# Mutating an antibody against a Vibrio DUF3316 protein

The target is a DUF3316 domain-containing protein from Vibrio.

Target sequence: MNIMKKMILLATALTLSSTVFASVETQIGETSLHTDTFANKQAAYDAGLMKAQELRAMTPTELTHELSVFSQRPVYDSLKISDIEVKVEEFAKESGKVAYRAIVDVDYQYQYRESGNS

Starting antibody Fv, numbered sequentially along each chain: VH: QITLKESGPTLVKPTQTLTLTCTFSGFSLSTFSLKVSWIRQPPGKALEWLASIYGDDFKTNNPSLKSRLTVTKDTSKNQVVLTMTNMDPVDTATYYCARKRNHPHAGHSFAIWGQGTLVTVSS VL: DIQMTQSPSSLSTSVGDRVTITCRASQDISNKLAWYQQKPGKAPKLLIYAASNLQSGVASRFSGSGSGTDFTFTISSLQPEDVATYFCQQLRFLPLTFGQGTKLEIK

Predicted complex (target, then binder):
Amino acid sequence: MNIMKKMILLATALTLSSTVFASVETQIGETSLHTDTFANKQAAYDAGLMKAQELRAMTPTELTHELSVFSQRPVYDSLKISDIEVKVEEFAKESGKVAYRAIVDVDYQYQYRESGNS
Amino acid sequence: QITLKESGPTLVKPTQTLTLTCTFSGFSLSTFSLKVSWIRQPPGKALEWLASIYGDDFKTNNPSLKSRLTVTKDTSKNQVVLTMTNMDPVDTATYYCARKRNHPHAGHSFAIWGQGTLVTVSS
Amino acid sequence: DIQMTQSPSSLSTSVGDRVTITCRASQDISNKLAWYQQKPGKAPKLLIYAASNLQSGVASRFSGSGSGTDFTFTISSLQPEDVATYFCQQLRFLPLTFGQGTKLEIK
Repeated sequence: MNIMKKMILLATALTLSSTVFASVETQIGETSLHTDTFANKQAAYDAGLMKAQELRAMTPTELTHELSVFSQRPVYDSLKISDIEVKVEEFAKESGKVAYRAIVDVDYQYQYRESGNS
Repeated sequence: QITLKESGPTLVKPTQTLTLTCTFSGFSLSTFSLKVSWIRQPPGKALEWLASIYGDDFKTNNPSLKSRLTVTKDTSKNQVVLTMTNMDPVDTATYYCARKRNHPHAGHSFAIWGQGTLVTVSS
Repeated sequence: DIQMTQSPSSLSTSVGDRVTITCRASQDISNKLAWYQQKPGKAPKLLIYAASNLQSGVASRFSGSGSGTDFTFTISSLQPEDVATYFCQQLRFLPLTFGQGTKLEIK
């Protein structure tokens, strides 16, 4: 009869299960994308809004590249956009010529696996 | 200038549901991003993040409280609402709503806070 | 959950003195740390964001430094109006977590 062997195996399995459960965490982030430049403000807004529509249509993998999210151990398909905001920036080029571009501010969240040996 | 104000009951009995409202006033009508968080502070203790709601109704809750919390928004009233079920005396705290802007200078930190409302949970 | 540990828990010092408060994160949070000032009966006020950037309208005697797990908040010359409790907060991981605070008083 090996009741002690079964108890040891059960304790070992419980310990391993606890360790694996604790390794996934949610990370938050934000990034800004910008459009090409335009001679008028409305054209910049329209471009920025189009970019926002494109981002919302993307898969998590496409978003990872587009938002330049670099994680060592991401959970597959966990990246989500939490917010997008479009604003237009007026600026002057070296020639003194006024131009516009849209800034697309993206808030996002994703999960990653923290190393058991970190 | 954007300001936030919490409103709701100041005394709640155990097991009751708490409903708090955060009302926005100031600039930025329909284009203003609603990145609002609820944060509480028990007397003499650290701040605790409860939940966040974003402009596209994306929501996140503190896992330790997730089954008790609901956050919704009413854009017609310029309000965000926190509902917290099954209140207990340990939930006695000052409840704040706070906003962060997706803005380079403010970062991701909470730059705008309401004045807070003390909610006491007792018989 | 990321635990934020502040030191000291309280501090009493003189006007004009340099004040240093530390905050340690239980894991790497990069520069995703904020410092807040809270006076009795008031909401927190943001002082420092992204570990070292001074919030608009905040006095230049306040500063922050650090990255990773160890962070420092400094008041270069304590003023009477700086009597408050100071909190750090991490913004890299959910749930968002705060330090327990450091109560600053004047002798």

All structures and binding outcomes here are computed predictions, not measurements.

## 1. Light-chain L94Y

Problem: Does light-chain L94Y bring stronger predicted binding than the baseline, the starting antibody?

Solution: No, predicted binding matches the baseline, so Leu94 stays. Both residues contact target Thr26 and Ile28 and form a backbone hydrogen bond with Thr26. Tyrosine also reaches target Gln109, as does heavy-chain Thr60, but heavy-chain Asp56 loses its salt bridge to target Arg56, possibly offsetting these gains.

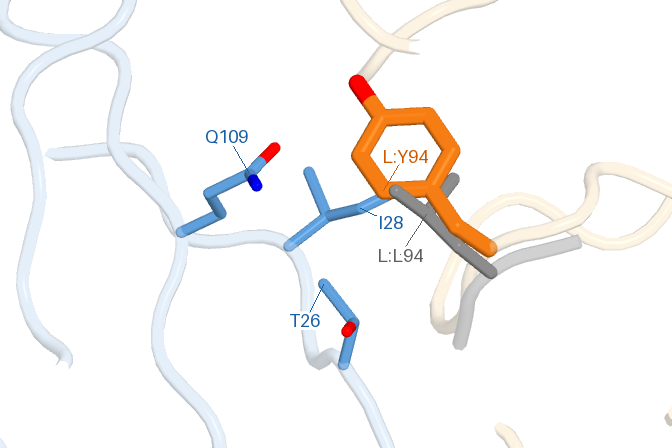
Light-chain L94Y, with the old side chain gray, the new one orange, and target Thr26, Ile28 and Gln109 blue. Only one of the repeated predictions is pictured each time, with dashes for its possible hydrogen bonds; some don't hold up in repeat predictions, and the text doesn't count them.

## 2. Heavy-chain H108Y

Problem: Does heavy-chain H108Y compromise predicted recognition of the target?

Solution: No, modelled recognition is essentially unaffected, and His108 stays. Histidine grazes target Gly29 and Glu30. Tyrosine lies against these, Ile28 and Asp107, hydrogen-bonding to Asp107 and the Gly29 backbone. Why these extra contacts bring no benefit is unclear.

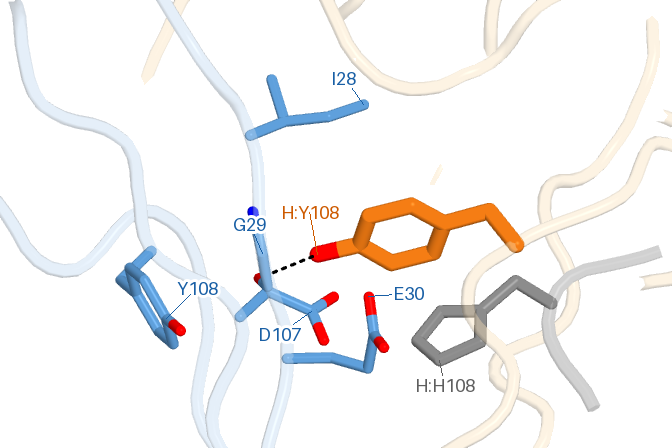
Heavy-chain H108Y near target Ile28, Gly29, Glu30 and Asp107.

## 3. Heavy-chain K35R and light-chain F93T

Problem: Summarise the predicted consequence of heavy-chain K35R with light-chain F93T.

Solution: Computed binding is about unaltered, and neither mutation is kept. Arginine preserves lysine's positive charge and its salt bridges to target Asp83 and Asp107. Threonine trades phenylalanine's packing against target Gln27 and Tyr112 for contact with Glu25 and a hydrogen bond to Tyr112, while light-chain Gln27 loses its own bond to that tyrosine.

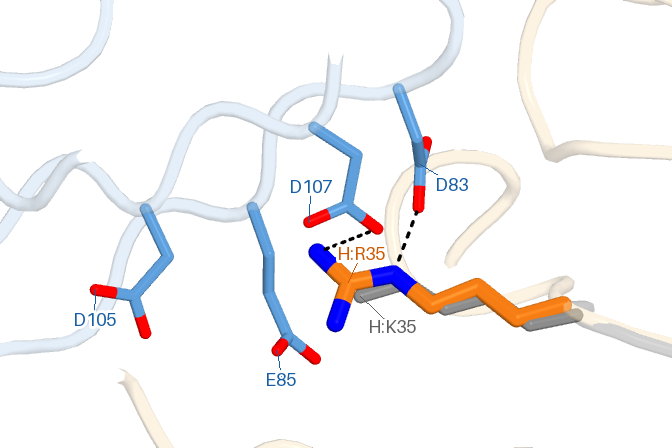
Heavy-chain K35R near target Asp83, Glu85, Asp105 and Asp107.

## 4. Light-chain R92K

Problem: Is light-chain R92K expected to make the antibody bind better?

Solution: No, predicted binding stays about the same, and Arg92 remains. Both residues rest against target Gln27 and hydrogen-bond to target Ile28 through backbone atoms, which a side-chain swap can leave intact.

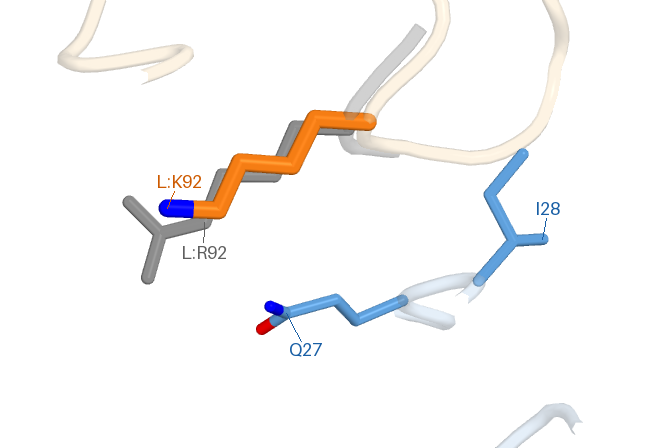
Light-chain R92K near target Gln27 and Ile28.

## 5. Heavy-chain Y54H

Problem: Does heavy-chain Y54H bring stronger predicted binding than the baseline?

Solution: No, the mutant roughly matches it in the prediction, so Tyr54 stays. Tyrosine contacts target Ser82 and Asp83, whereas the smaller histidine retains only Ser82. A new salt bridge from heavy-chain Lys100 to target Asp107 may compensate.

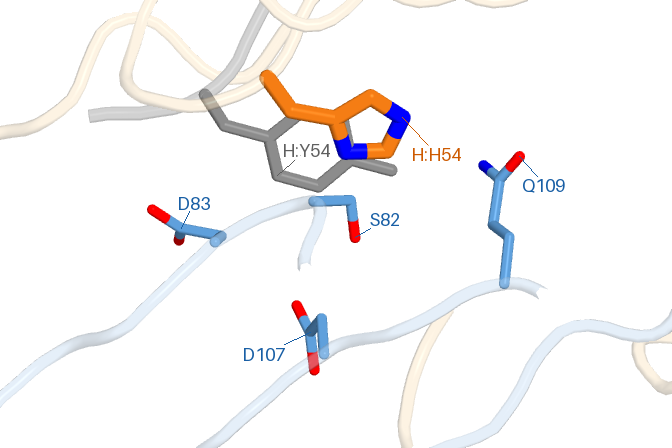
Heavy-chain Y54H near target Ser82, Asp83, Asp107 and Gln109.

## 6. Heavy-chain N102H

Problem: Does heavy-chain N102H compromise predicted recognition?

Solution: No, computed recognition holds level, and Asn102 stays. Asparagine only brushes target Glu85, while the histidine ring settles against target Glu30 and Asp105. It forms no salt bridge with either acid, which may limit the value of that contact.

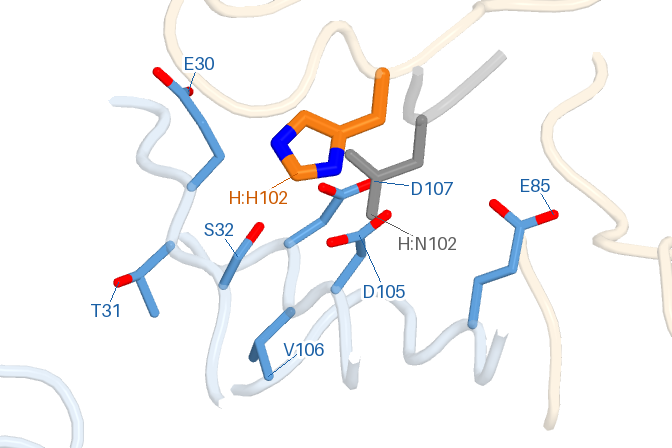
Heavy-chain N102H near target Glu30, Glu85 and Asp105.

## 7. Heavy-chain T60N

Problem: Summarise the predicted consequence of heavy-chain T60N.

Solution: Predicted binding is enhanced, and this mutant becomes the baseline. Threonine scarcely reaches target Gln109, whereas asparagine hydrogen-bonds to it. Asparagine's polar group extends farther from the backbone, which plausibly closes the gap.

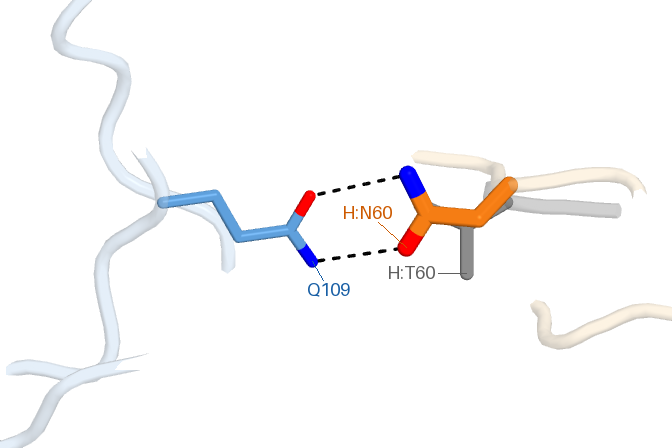
Heavy-chain T60N near target Gln109.

## 8. Light-chain R92M

Problem: Is light-chain R92M expected to improve binding?

Solution: No, modelled binding stays about the same, so Arg92 remains. Methionine keeps the contact with target Gln27 and the backbone bond to target Ile28, suggesting that positive charge is dispensable here.

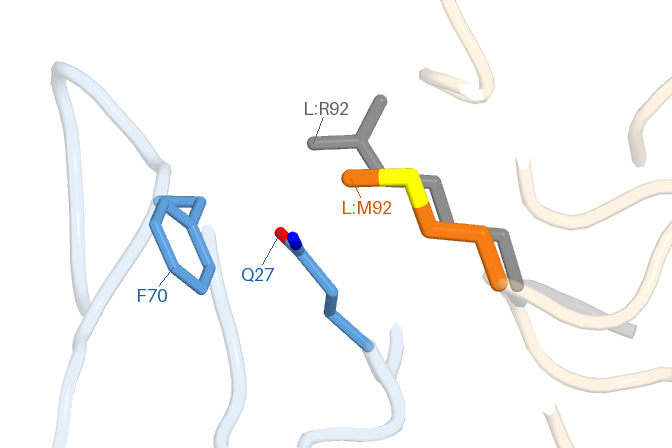
Light-chain R92M near target Gln27 and Phe70.

## 9. Heavy-chain P104R and H108V

Problem: Do heavy-chain P104R and H108V bring stronger predicted binding than the baseline?

Solution: Yes, far stronger binding is predicted, and both enter the baseline. Pro104 merely skims target Ser32 and Asp105. Arginine forms a salt bridge with target Glu89 and lies against Ile103, despite the nearby positive charge of target Arg101. Replacing His108 with valine shifts that position's contact from target Asp107 to Glu30.

Elsewhere, heavy-chain Lys35 switches its salt bridge from target Asp107 to Glu85, and the heavy-chain Leu34 backbone gains a hydrogen bond to target Asp83. Arginine's reach offers a plausible explanation, but neither mutation is tested alone, so the credit cannot be divided.

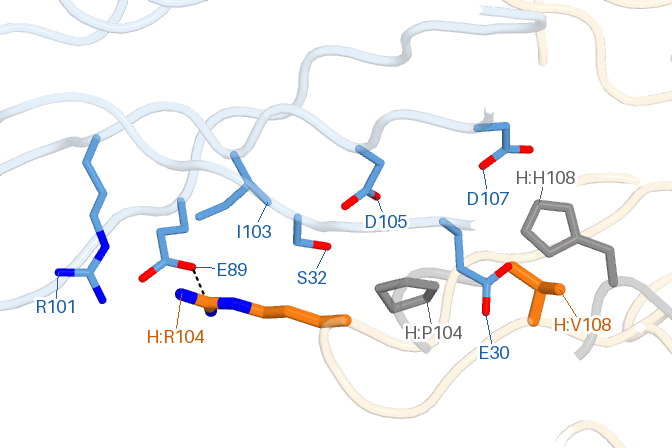
Heavy-chain P104R and H108V near target Glu30, Glu89, Arg101, Ile103 and Asp107.

## 10. Heavy-chain S33K

Problem: Does heavy-chain S33K compromise predicted recognition?

Solution: Yes, modelled recognition suffers, so Ser33 stays. Serine hydrogen-bonds to target Asp83 and touches Glu85, while lysine finds no stable partner. The links from heavy-chain Leu34 and Lys35 to those respective acids also disappear. Despite its complementary charge, lysine may be too long for this spot.

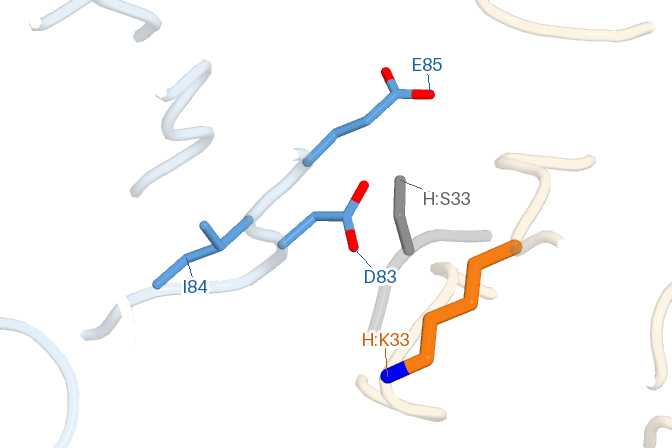
Heavy-chain S33K near target Asp83, Ile84 and Glu85.

## 11. Light-chain L96I

Problem: Summarise the predicted consequence of light-chain L96I.

Solution: Computed binding is greatly reduced, and Leu96 stays. Leucine only grazes target Ile28 and isoleucine makes no lasting contact, which hardly explains the drop. However, the heavy-chain Leu34 and Gly55 backbones lose their bonds to target Asp83, and heavy-chain Lys35 trades target Glu85 for Asp83 and Asp107. Branching nearer the backbone may disturb how the antibody chains fit together.

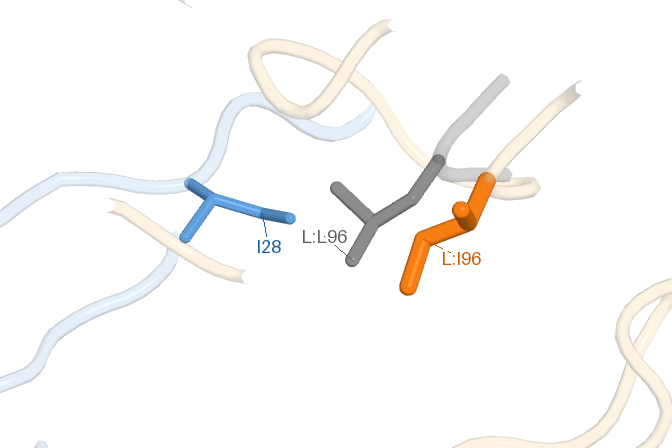
Light-chain L96I near target Ile28.

## 12. Heavy-chain G55L and G107Y

Problem: Are heavy-chain G55L and G107Y expected to improve binding?

Solution: No, predicted binding is far worse, and both glycines stay. Leu55 loses glycine's backbone bond to target Asp83, while Tyr107 turns a faint touch on target Glu30 into packing. Heavy-chain Leu34 and Lys35 again lose their links to target Asp83 and Glu85, respectively. Either position may need glycine's small size or flexibility, but their effects are not separated.

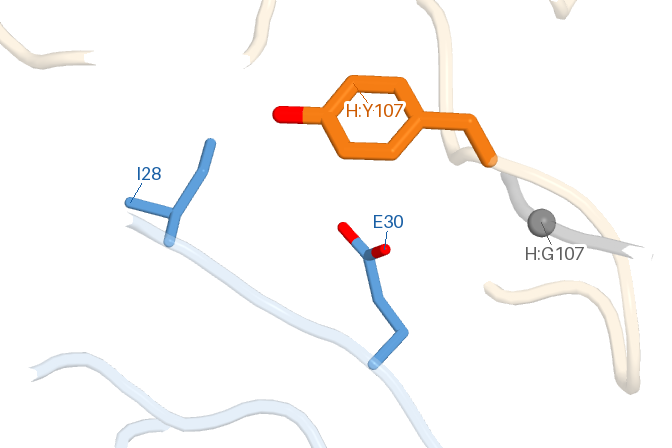
Heavy-chain G107Y near target Ile28 and Glu30.

## 13. Heavy-chain H105G

Problem: Does heavy-chain H105G bring stronger predicted binding than the baseline?

Solution: Yes, stronger binding is predicted, making this mutant the baseline. Histidine brushes target Ser32, and glycine only skims Glu30, Thr31 and Ser32. The benefit appears indirect: heavy-chain Asn102 gains hydrogen bonds to the backbones of target Thr31 and Val106, and heavy-chain Lys35 regains its bridge to target Asp107. Glycine may let the loop settle closer.

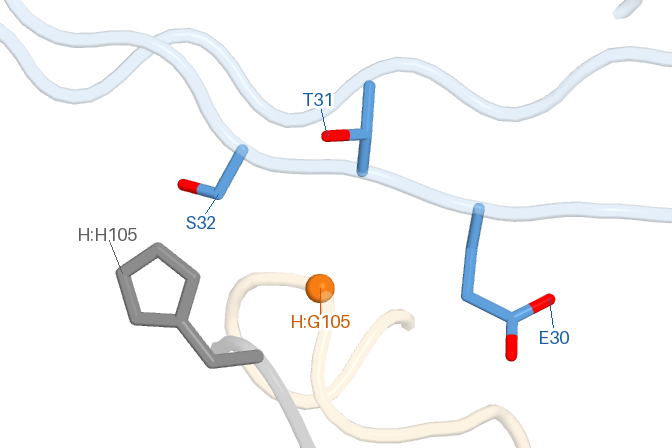
Heavy-chain H105G near target Glu30, Thr31 and Ser32.

## 14. Heavy-chain F58L and G105Q

Problem: Do heavy-chain F58L and G105Q compromise predicted recognition?

Solution: Yes, computed recognition declines, and neither is kept. Phenylalanine spans target Lys80, Ile81, Ser82 and Gln109, while leucine covers only Lys80 and Ser82. Gln105 has no steady partner, and heavy-chain Asn102 loses its bonds to the target backbone. Reduced packing, a less flexible loop or both could be responsible.

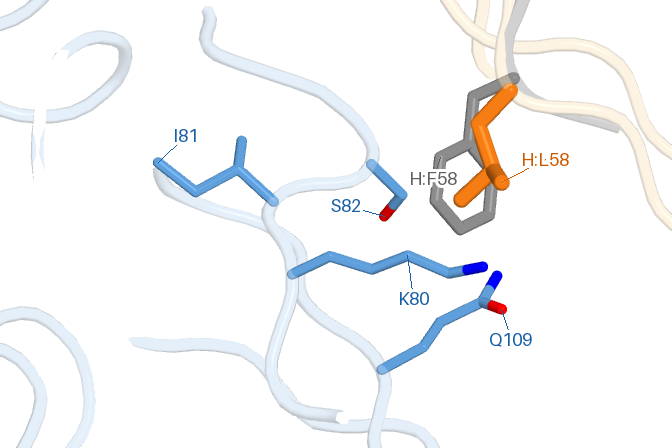
Heavy-chain F58L near target Lys80, Ile81, Ser82 and Gln109.

## 15. Heavy-chain N102T and light-chain R92T

Problem: Summarise the predicted consequence of heavy-chain N102T with light-chain R92T.

Solution: Modelled binding is greatly reduced, so the baseline stands. Thr102 still bonds to target Asp107 but loses asparagine's bonds to the Thr31 and Val106 backbones. Thr92 preserves arginine's contacts with target Gln27 and Ile28. The missing amide is therefore the likelier cause, though this pair cannot prove it.

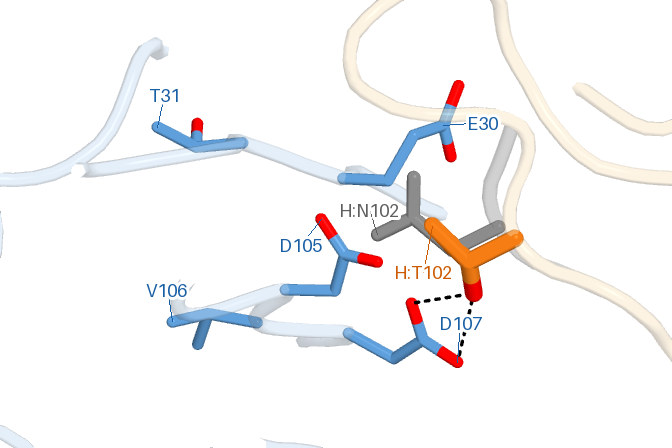
Heavy-chain N102T near target Thr31, Asp105, Val106 and Asp107.

## What this target wants from a binder

The best design carries heavy-chain T60N, P104R, H105G and H108V. It is predicted to bind far better than the start, with a confidently modelled interface.

Final sequence: VH: QITLKESGPTLVKPTQTLTLTCTFSGFSLSTFSLKVSWIRQPPGKALEWLASIYGDDFKNNNPSLKSRLTVTKDTSKNQVVLTMTNMDPVDTATYYCARKRNHRGAGVSFAIWGQGTLVTVSS VL: DIQMTQSPSSLSTSVGDRVTITCRASQDISNKLAWYQQKPGKAPKLLIYAASNLQSGVASRFSGSGSGTDFTFTISSLQPEDVATYFCQQLRFLPLTFGQGTKLEIK

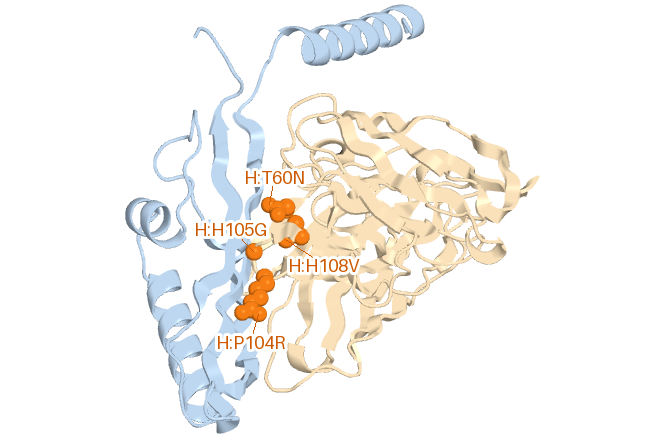
The final complex, with the target pale blue, the antibody pale orange and the mutated side chains as orange spheres.

The predictions favor well-placed positive charges facing the target's acidic strands: heavy-chain Lys35, Arg99 and Lys100 around target Glu85 and Asp107, heavy-chain Arg104 at target Glu89, and light-chain Lys32 at target Glu30. On the heavy chain, they also favor small, polar Ser33, hydrogen-bonding amides at 60 and 102, and glycine at 105. Support for Asn102, aromatic Phe58 and the Arg104–Val108 combination rests on paired mutations. Light-chain positions 92 and 94 hold the target through backbone bonds and tolerate some variation.

The predictions argue against heavy-chain Lys33, light-chain Ile96, and enlarging heavy-chain Gly55 and Gly107 together, all of which disturb the bonds around target Asp83 and Glu85.